A phenylalanine stands out from one helix of thiamine-phosphate pyrophosphorylase from Arenibacter, with acidic side chains a turn before it and an arginine and a leucine a turn after. This protein, possibly just one domain of the enzyme, is the target for a 64-residue helical minibinder.

Target sequence: MNLPGYALKLDLKKMEQENSTSDKARIIADLDWNIKIWKTDLQFIEEEITFIERLLKSNAFNTNTPNLFERLQNYGSRIASLTSGCQEIKKDIYTFLRDLEFIGENTHSSVLVAENKRLDKLKAEVKECLVNFKHLKAEIFHYADGVLKMYSKVEK

Starting binder: MSEELKKLKKRFKKAVKNNPTSLILKIAEKILELADDNDEAKEALIYFIRIMNDRDKDSDDDDD

In silico complex, binder last:
Amino acid sequence: MNLPGYALKLDLKKMEQENSTSDKARIIADLDWNIKIWKTDLQFIEEEITFIERLLKSNAFNTNTPNLFERLQNYGSRIASLTSGCQEIKKDIYTFLRDLEFIGENTHSSVLVAENKRLDKLKAEVKECLVNFKHLKAEIFHYADGVLKMYSKVEK
Amino acid sequence: MSEELKKLKKRFKKAVKNNPTSLILKIAEKILELADDNDEAKEALIYFIRIMNDRDKDSDDDDD
Repeated sequence: MNLPGYALKLDLKKMEQENSTSDKARIIADLDWNIKIWKTDLQFIEEEITFIERLLKSNAFNTNTPNLFERLQNYGSRIASLTSGCQEIKKDIYTFLRDLEFIGENTHSSVLVAENKRLDKLKAEVKECLVNFKHLKAEIFHYADGVLKMYSKVEK
Repeated sequence: MSEELKKLKKRFKKAVKNNPTSLILKIAEKILELADDNDEAKEALIYFIRIMNDRDKDSDDDDD
């Protein structure tokens, strides 16, 4: 899923004119920078998830493999959980951007500290999602290599 | 192996050597599409999975 197109309207010059604090501008600039990085990372994960889902549903596996159905079902469920987590992160980013638009020019520093903590939490959630996906992908490909390898033993 | 599968396998080997991640994934999806109906495509998929698995191991070492 792409980040909301509304997030791309966060022009730093425009936001500075509307809200007048340099601290708010710094939070928005940091978020905008991270969104550019996250957009690429999350898009690639979604593409890899699509491939993995097709792989798990394919006819490529040897049906005589012990526990095949249970393993494929487990991996499918864990991939679905990661997909759901990725969607929640995208919702959190959208909500944060929306909330930042409503912060006025006379915003207290305590509010900006809280918003910076919220940004740090988002950074951590994205990192955890990327790490969890990388780990699960490695498990699935390792398993697939074993099961497809058994199938390939018939090739001469 | 069909001519189409030979071309995909050759393209995959080149893509892995040059490290363009998005190209590797697109080649894998083409091989997977062929694997539904073709035993030769299933063999190519096995080769592909092995290469991707080895590549993921190397990438983990670089994340320090």

All structures and binding effects here are computed, and none is measured. Each mutant is compared with the parent, meaning the best design up to that point. The first parent is the starting binder, which the model cannot place on the target with confidence.

What does A28G+E33H+E43A, spread over the binder's second and third helices, do to binding?

Result: Predicted affinity is essentially unchanged, and the parent stays. Neither design has a reliable pose, so removing a methyl group and two negative charges reveals little about these positions.

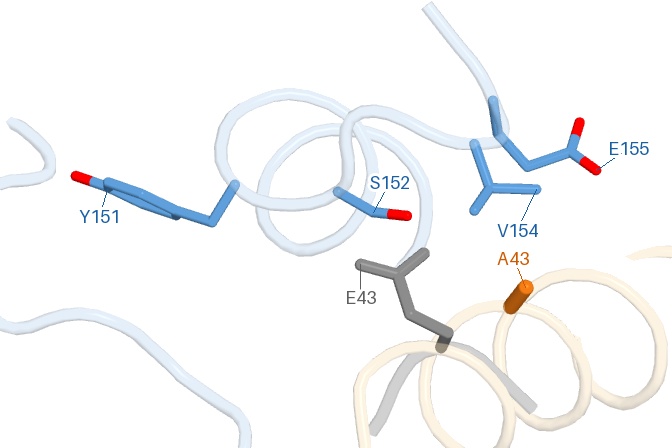
The E43A swap near target Tyr151, Ser152, Val154 and Glu155, with the old side chain in gray, the new one in orange and target residues in blue. Here and below, any dashes link polar atoms that lie close in one sampled model; some don't hold up in repeat predictions, and the text doesn't count them.

How does D36Q, in the binder's second helix, compare?

Result: The swap is expected to enhance affinity, and this mutant becomes the parent. The binder now settles into a credible pose, with its Gln36 against Asn59 in a target loop. Glutamine is longer than aspartate, uncharged and more comfortable in a helix, any of which might help here.

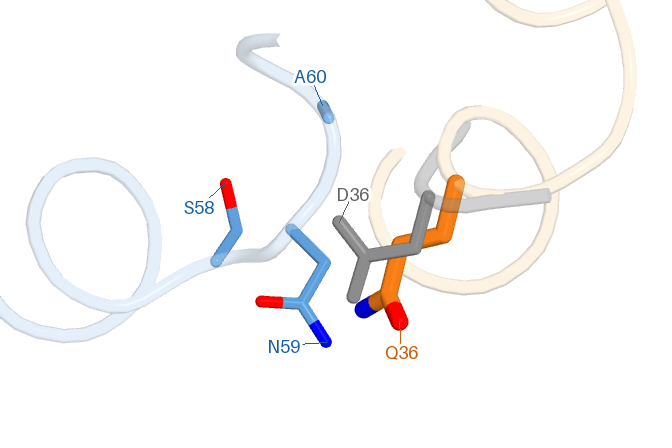
D36Q beside target Ser58, Asn59 and Ala60, with the earlier binder superimposed on the mutant's pose.

What happens with A35I, one position earlier?

Result: The mutant is predicted to bind more weakly and is set aside. The binder's Ala35 only grazes target Ala60, and with isoleucine there the pose becomes uncertain. A bulky, branched side chain may not fit so near the target loop.

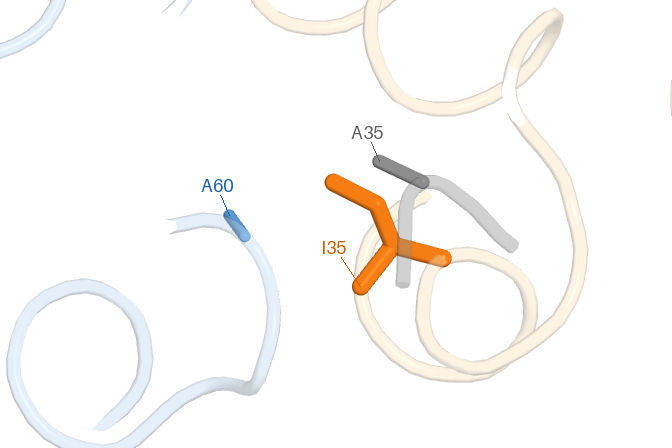
A35I with target Ala60.

How does the binder respond to T21S+L32M+L45E?

Result: This combination is expected to reduce affinity, so the parent is kept. In the parent, Thr21 rests on target Phe44, Leu32 on target Phe51, Arg54, Leu55 and Ser58, and Leu45 on target Leu148. The mutant has no dependable pose. Putting a charged glutamate against a leucine is a plausible cause, but the three swaps cannot be separated.

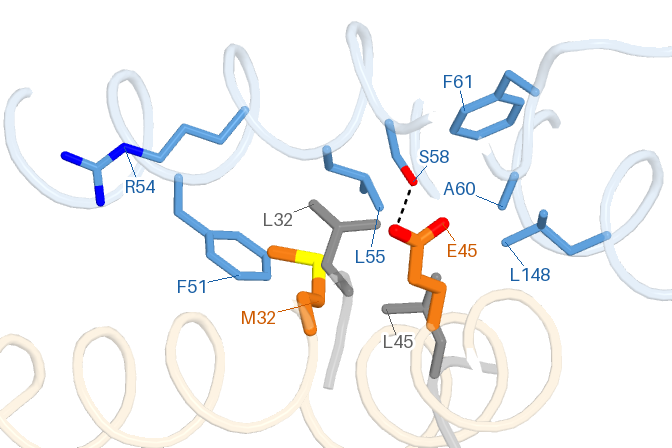
L45E and L32M among target Phe51, Arg54, Leu55, Ser58 and Leu148.

What is the effect of L25V in the second helix?

Result: Weaker binding is predicted, and the leucine stays. The binder's Leu25 lies against target Glu47, Glu48 and Phe51, whereas the valine mutant cannot be placed reliably. Valine is also hydrophobic, but it is shorter and branches next to the backbone, so it probably cannot fill the same space.

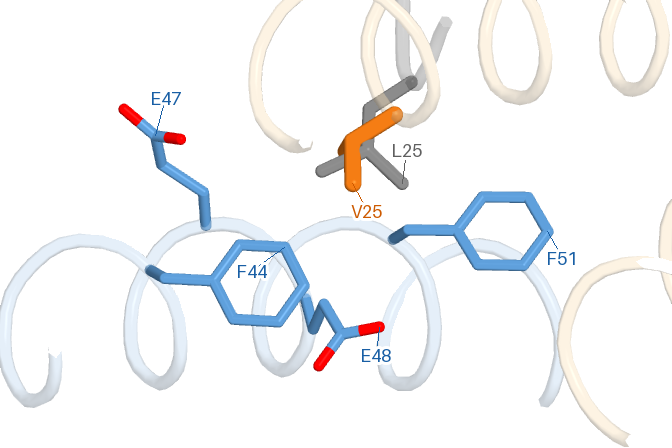
L25V facing target Phe44, Glu47, Glu48 and Phe51.

Where does E29L+Q36L+D60E leave the design?

Result: It is predicted to bind much more weakly and is dropped. In the parent, Glu29 forms a salt bridge with target Arg54, Gln36 touches target Asn59, and Asp60 in the binder's tail pairs with target Lys134. No convincing pose survives. The leucines remove polar groups that face polar partners, while the tail keeps its charge, but no single swap can be blamed.

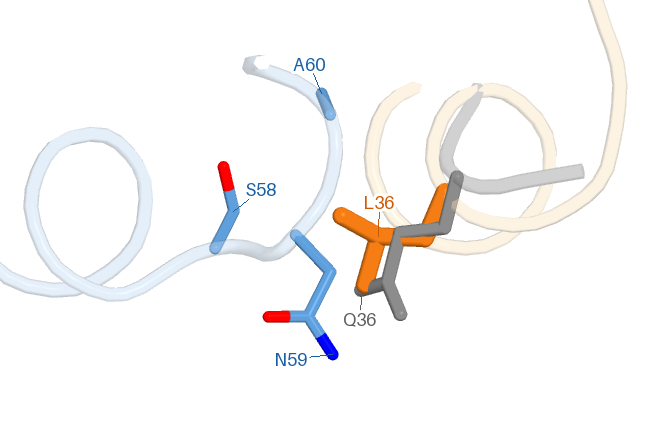
Q36L near target Ser58, Asn59 and Ala60, with the mutant superimposed on the parent's pose.

What does F48W do in the binder's third helix?

Result: Tryptophan is expected to reduce affinity and is not kept. The binder's Phe48 meets target Phe51, and enlarging the ring leaves the pose in doubt. The indole may crowd either the interface or the binder's own core.

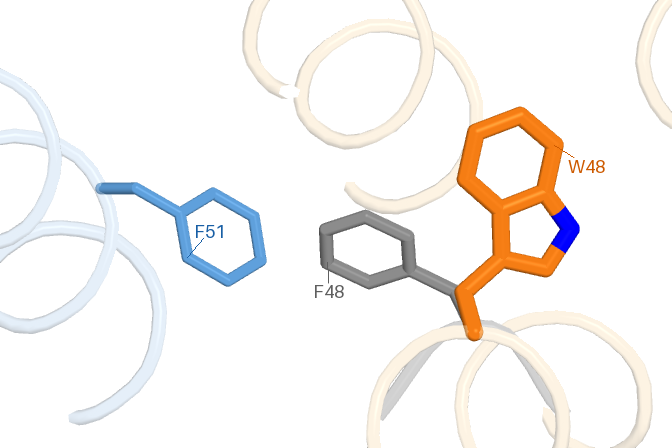
F48W next to target Phe51.

How does A35P+I46Y+I49L fare?

Result: The model predicts weaker binding, and the parent stands. Its Ala35 brushes target Ala60, its Ile46 sits on target Leu148, and its Ile49 on target Phe141. The mutant lacks a trustworthy pose. Proline could disturb the second helix, and the other swaps reshape the face of the third, so the cause remains open.

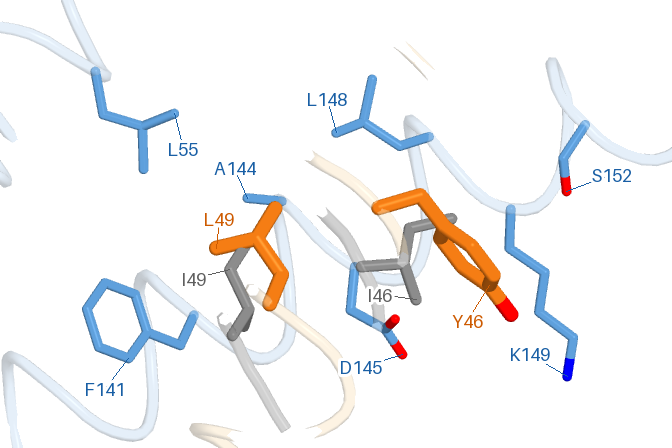
I49L and I46Y near target Leu55, Phe141, Ala144, Asp145 and Leu148.

What follows from L45Y alone?

Result: This swap is expected to reduce affinity sharply, so it is discarded. The binder's Leu45 makes a nonpolar contact with target Leu148, and with tyrosine the model no longer finds a firm placement. Given the earlier mutant carrying glutamate here, a reasonable inference is that the position suits a medium-sized side chain without a polar tip.

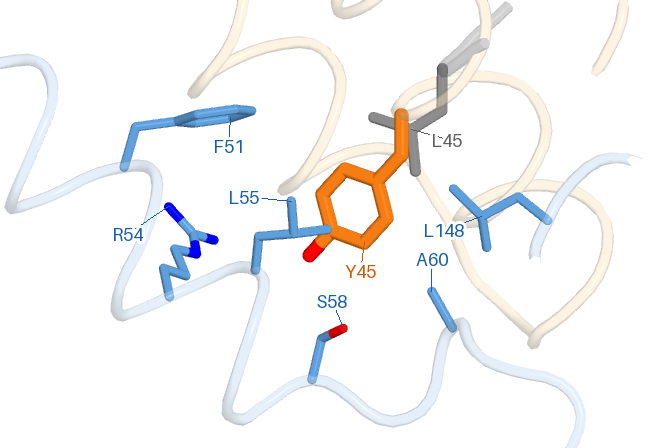
L45Y among target Phe51, Leu55, Ala60 and Leu148.

What about P20D+T21S+S22R, where the binder's second helix begins?

Result: The mutant is predicted to bind more tightly and becomes the parent, with all three swaps carried forward. Binder position 20 makes no lasting contact before or after, and Ser21 touches target Phe44 as threonine did. Where the binder's Ser22 hardly reached target Glu47, Arg22 forms a salt bridge with it and also lies against target Phe44.

Elsewhere, the binder's Leu45 and Ile49 gain contact with target Leu55, and Ile49 with target Ala144. Binder Glu29 loses target Arg54, and binder Leu32 loses target Ser58. Arginine's long stem and positive tip suit a ring beside an acid, which makes it an attractive explanation, although it is never tested alone.

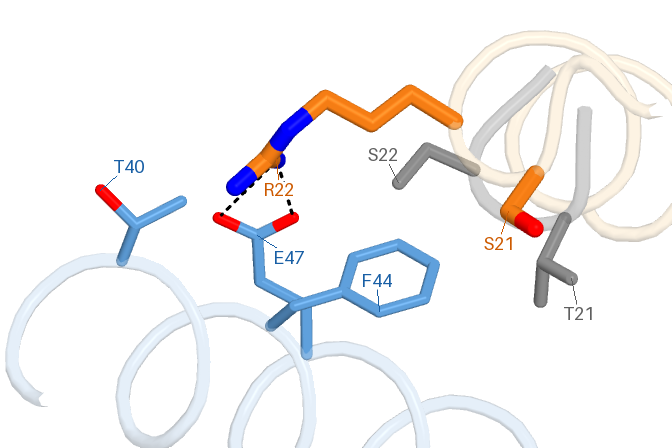
S22R and T21S near target Thr40, Phe44 and Glu47, with the earlier binder superimposed on the mutant's pose.

How does K42N+I49R+D56L, all in the third helix, compare with this parent?

Result: A large loss of affinity is predicted, and the mutant is rejected. The parent's Lys42 only skims target Asn59, Ala60 and Tyr151, and its Asp56 touches target Ala138. Its Ile49 nestles among target Leu55, Phe141, Ala144, Asp145 and Leu148. The mutant's pose is unreliable. Arginine in that largely nonpolar hollow is the likeliest problem, though the other swaps may contribute.

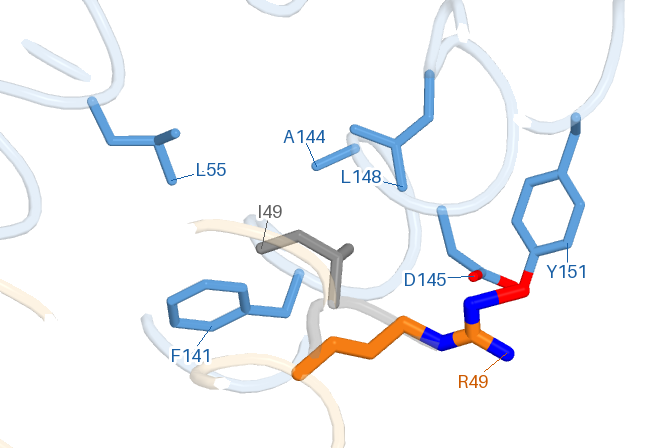
I49R surrounded by target Leu55, Phe141, Ala144, Asp145, Leu148 and Tyr151.

What does Q36K change?

Result: Predicted binding is about the same, and the parent keeps its glutamine. The binder's Gln36 hydrogen-bonds with target Asn59, using its own backbone and also reaching that residue's backbone. Lys36 has no consistent target contact, so these bonds appear dispensable. The earlier gain from D36Q may owe more to removing aspartate than to anything specific to glutamine.

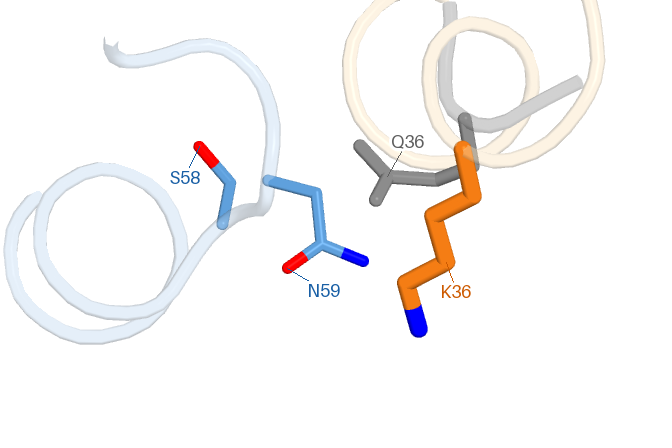
Q36K beside target Ser58 and Asn59.

What is the effect of L32E in the second helix?

Result: Glutamate is expected to reduce affinity, and the swap is not adopted. The binder's Leu32 covers target Phe51, Arg54 and Leu55, but Glu32 touches only target Arg54 and Ser58. As the pose shifts, binder Glu29 regains its salt bridge with target Arg54 and binder Leu25 meets target Thr50. Meanwhile, binder Ser21 and Arg22 leave target Phe44, and Arg22 loses target Glu47. A nearby positive charge apparently cannot make up for the lost hydrophobic packing.

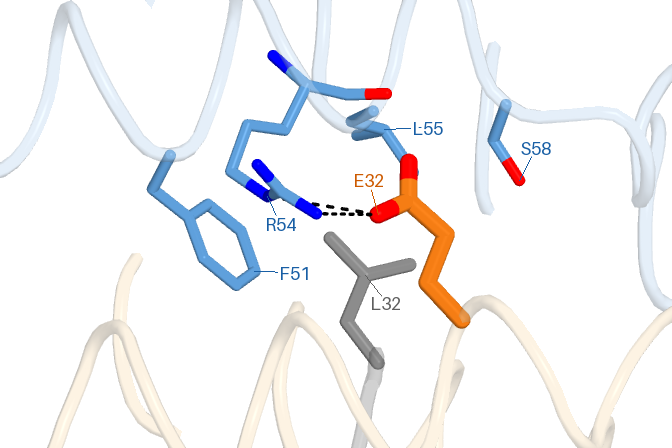
L32E with target Phe51, Arg54, Leu55 and Ser58.

How does the design respond to R22V+L32H+I49K?

Result: The mutant is predicted to bind far more weakly, leaving the parent in place. It adopts a different pose altogether. Binder position 22 moves from target Phe44 and Glu47 to target Leu148. The binder's His32 lies among target Glu48, Phe51, Ile52, Lys137 and Phe141. Its Lys49 is out of the hollow that isoleucine filled, instead pairing with target Glu47, hydrogen-bonding to Thr50 and touching Phe51. Changing three interface residues at once probably removes the basis of the parent's pose, and the new contacts do not compensate.

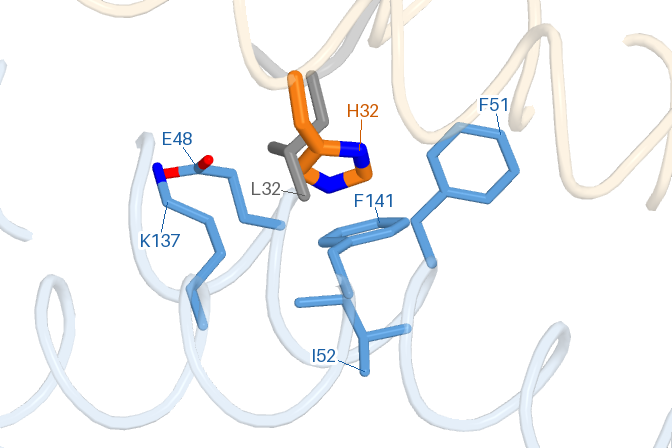
L32H near target Glu48, Phe51, Ile52, Lys137 and Phe141, with the parent superimposed on the mutant's pose.

What happens with L25K?

Result: Lysine is expected to reduce affinity greatly and is not retained. The parent's Leu25 spans target Phe44, Glu47, Glu48 and Phe51, while Lys25 touches target Glu47 and Thr50 and neither ring. In the shifted pose, binder Arg22 loses target Phe44 and Glu47, and binder Glu29 trades target Phe51 for a salt bridge with Arg54. Binder Leu45 picks up target Leu148. Despite the neighboring glutamates, this spot seems to call for nonpolar bulk between the rings.

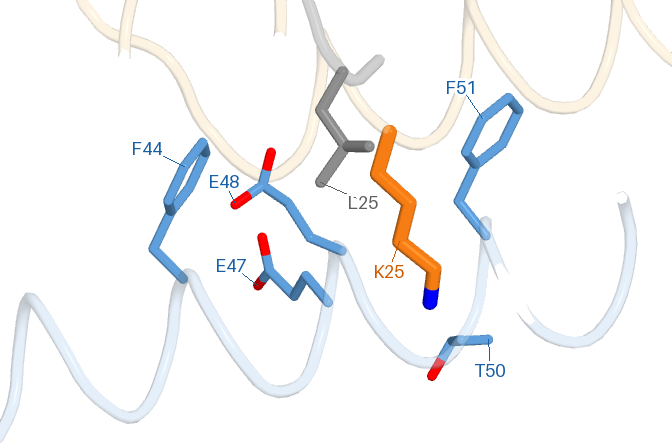
L25K with target Phe44, Glu47, Glu48, Thr50 and Phe51.

How does L25A compare with the parent?

Result: Predicted affinity falls, though less than with lysine, and leucine remains. Of the leucine's target partners, the binder's Ala25 keeps only Glu47. The pose slides, so binder Arg22 leaves target Phe44, binder Phe48 leaves target Phe51, and binder Leu45 moves from target Leu55 to Phe51. Binder Leu32 reaches target Ser58, and binder Glu29 again pairs with target Arg54. Taken together, valine, lysine and alanine suggest that both the reach and the hydrophobicity of leucine matter.

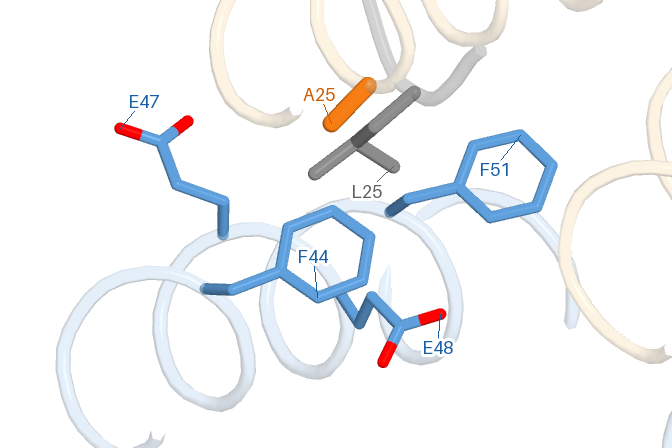
L25A facing target Phe44, Glu47, Glu48 and Phe51.

What does A28M do in the second helix?

Result: This mutant is predicted to bind more tightly and takes over as parent. The binder's Ala28 already touches target Phe51, and Met28 keeps that contact with a longer, flexible side chain that probably covers the ring more fully. Binder Phe48 no longer touches that ring, while binder Asn53 gains a hydrogen bond to target His142, which may also help.

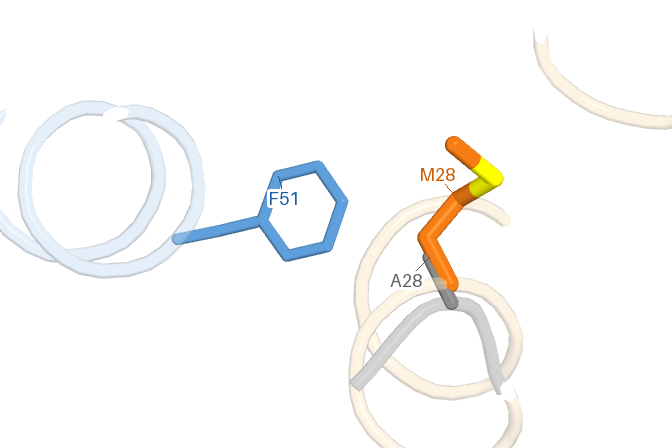
A28M against target Phe51.

The best design overall carries P20D+T21S+S22R+A28M+D36Q. It has a confidently modelled interface and is predicted to bind far more tightly than the starting binder.

Final binder: MSEELKKLKKRFKKAVKNNDSRLILKIMEKILELAQDNDEAKEALIYFIRIMNDRDKDSDDDDD

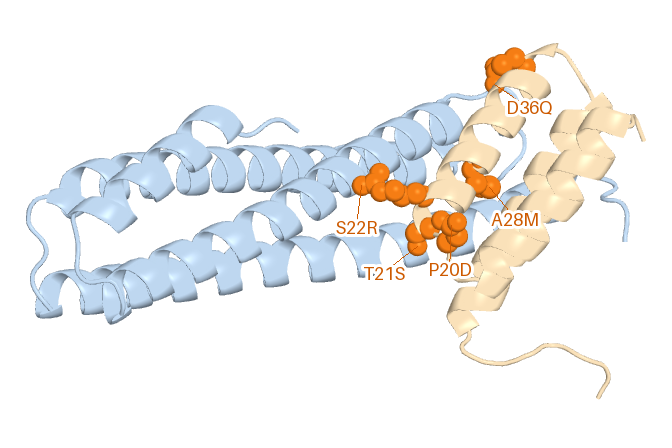
The whole final complex, with the target in pale blue, the binder in pale orange and the side chains that differ from the start as orange spheres.

The predictions favor a binder that surrounds target Phe51 with medium-sized hydrophobic side chains: leucine at binder positions 25 and 32, and methionine at 28. On the third helix, they favor keeping Leu45 and Ile49 against target Leu55, although position 49 is only ever changed alongside others. Binder Ile46 on target Leu148 and Met52 on target Phe141 extend this nonpolar surface.

Around it, the favored design uses polar residues matched to their partners. Binder Arg22 lies on target Phe44 and pairs with Glu47. Binder Arg50 pairs with target Asp145, and binder Asn53 hydrogen-bonds to target His142 and Asp145, though neither position is varied. At binder position 36, glutamine is preferred to aspartate, and lysine does about as well as glutamine.

The predictions argue against charge at binder positions 25 and 32, and probably at 45 and 49. They also disfavor shortening Leu25 and adding bulk at 35, 45 or 48. The salt bridge between binder Glu29 and target Arg54 returns in several mutants predicted to bind more weakly, so it appears a poor trade for close packing on the target's Phe44, Phe51 and Leu55.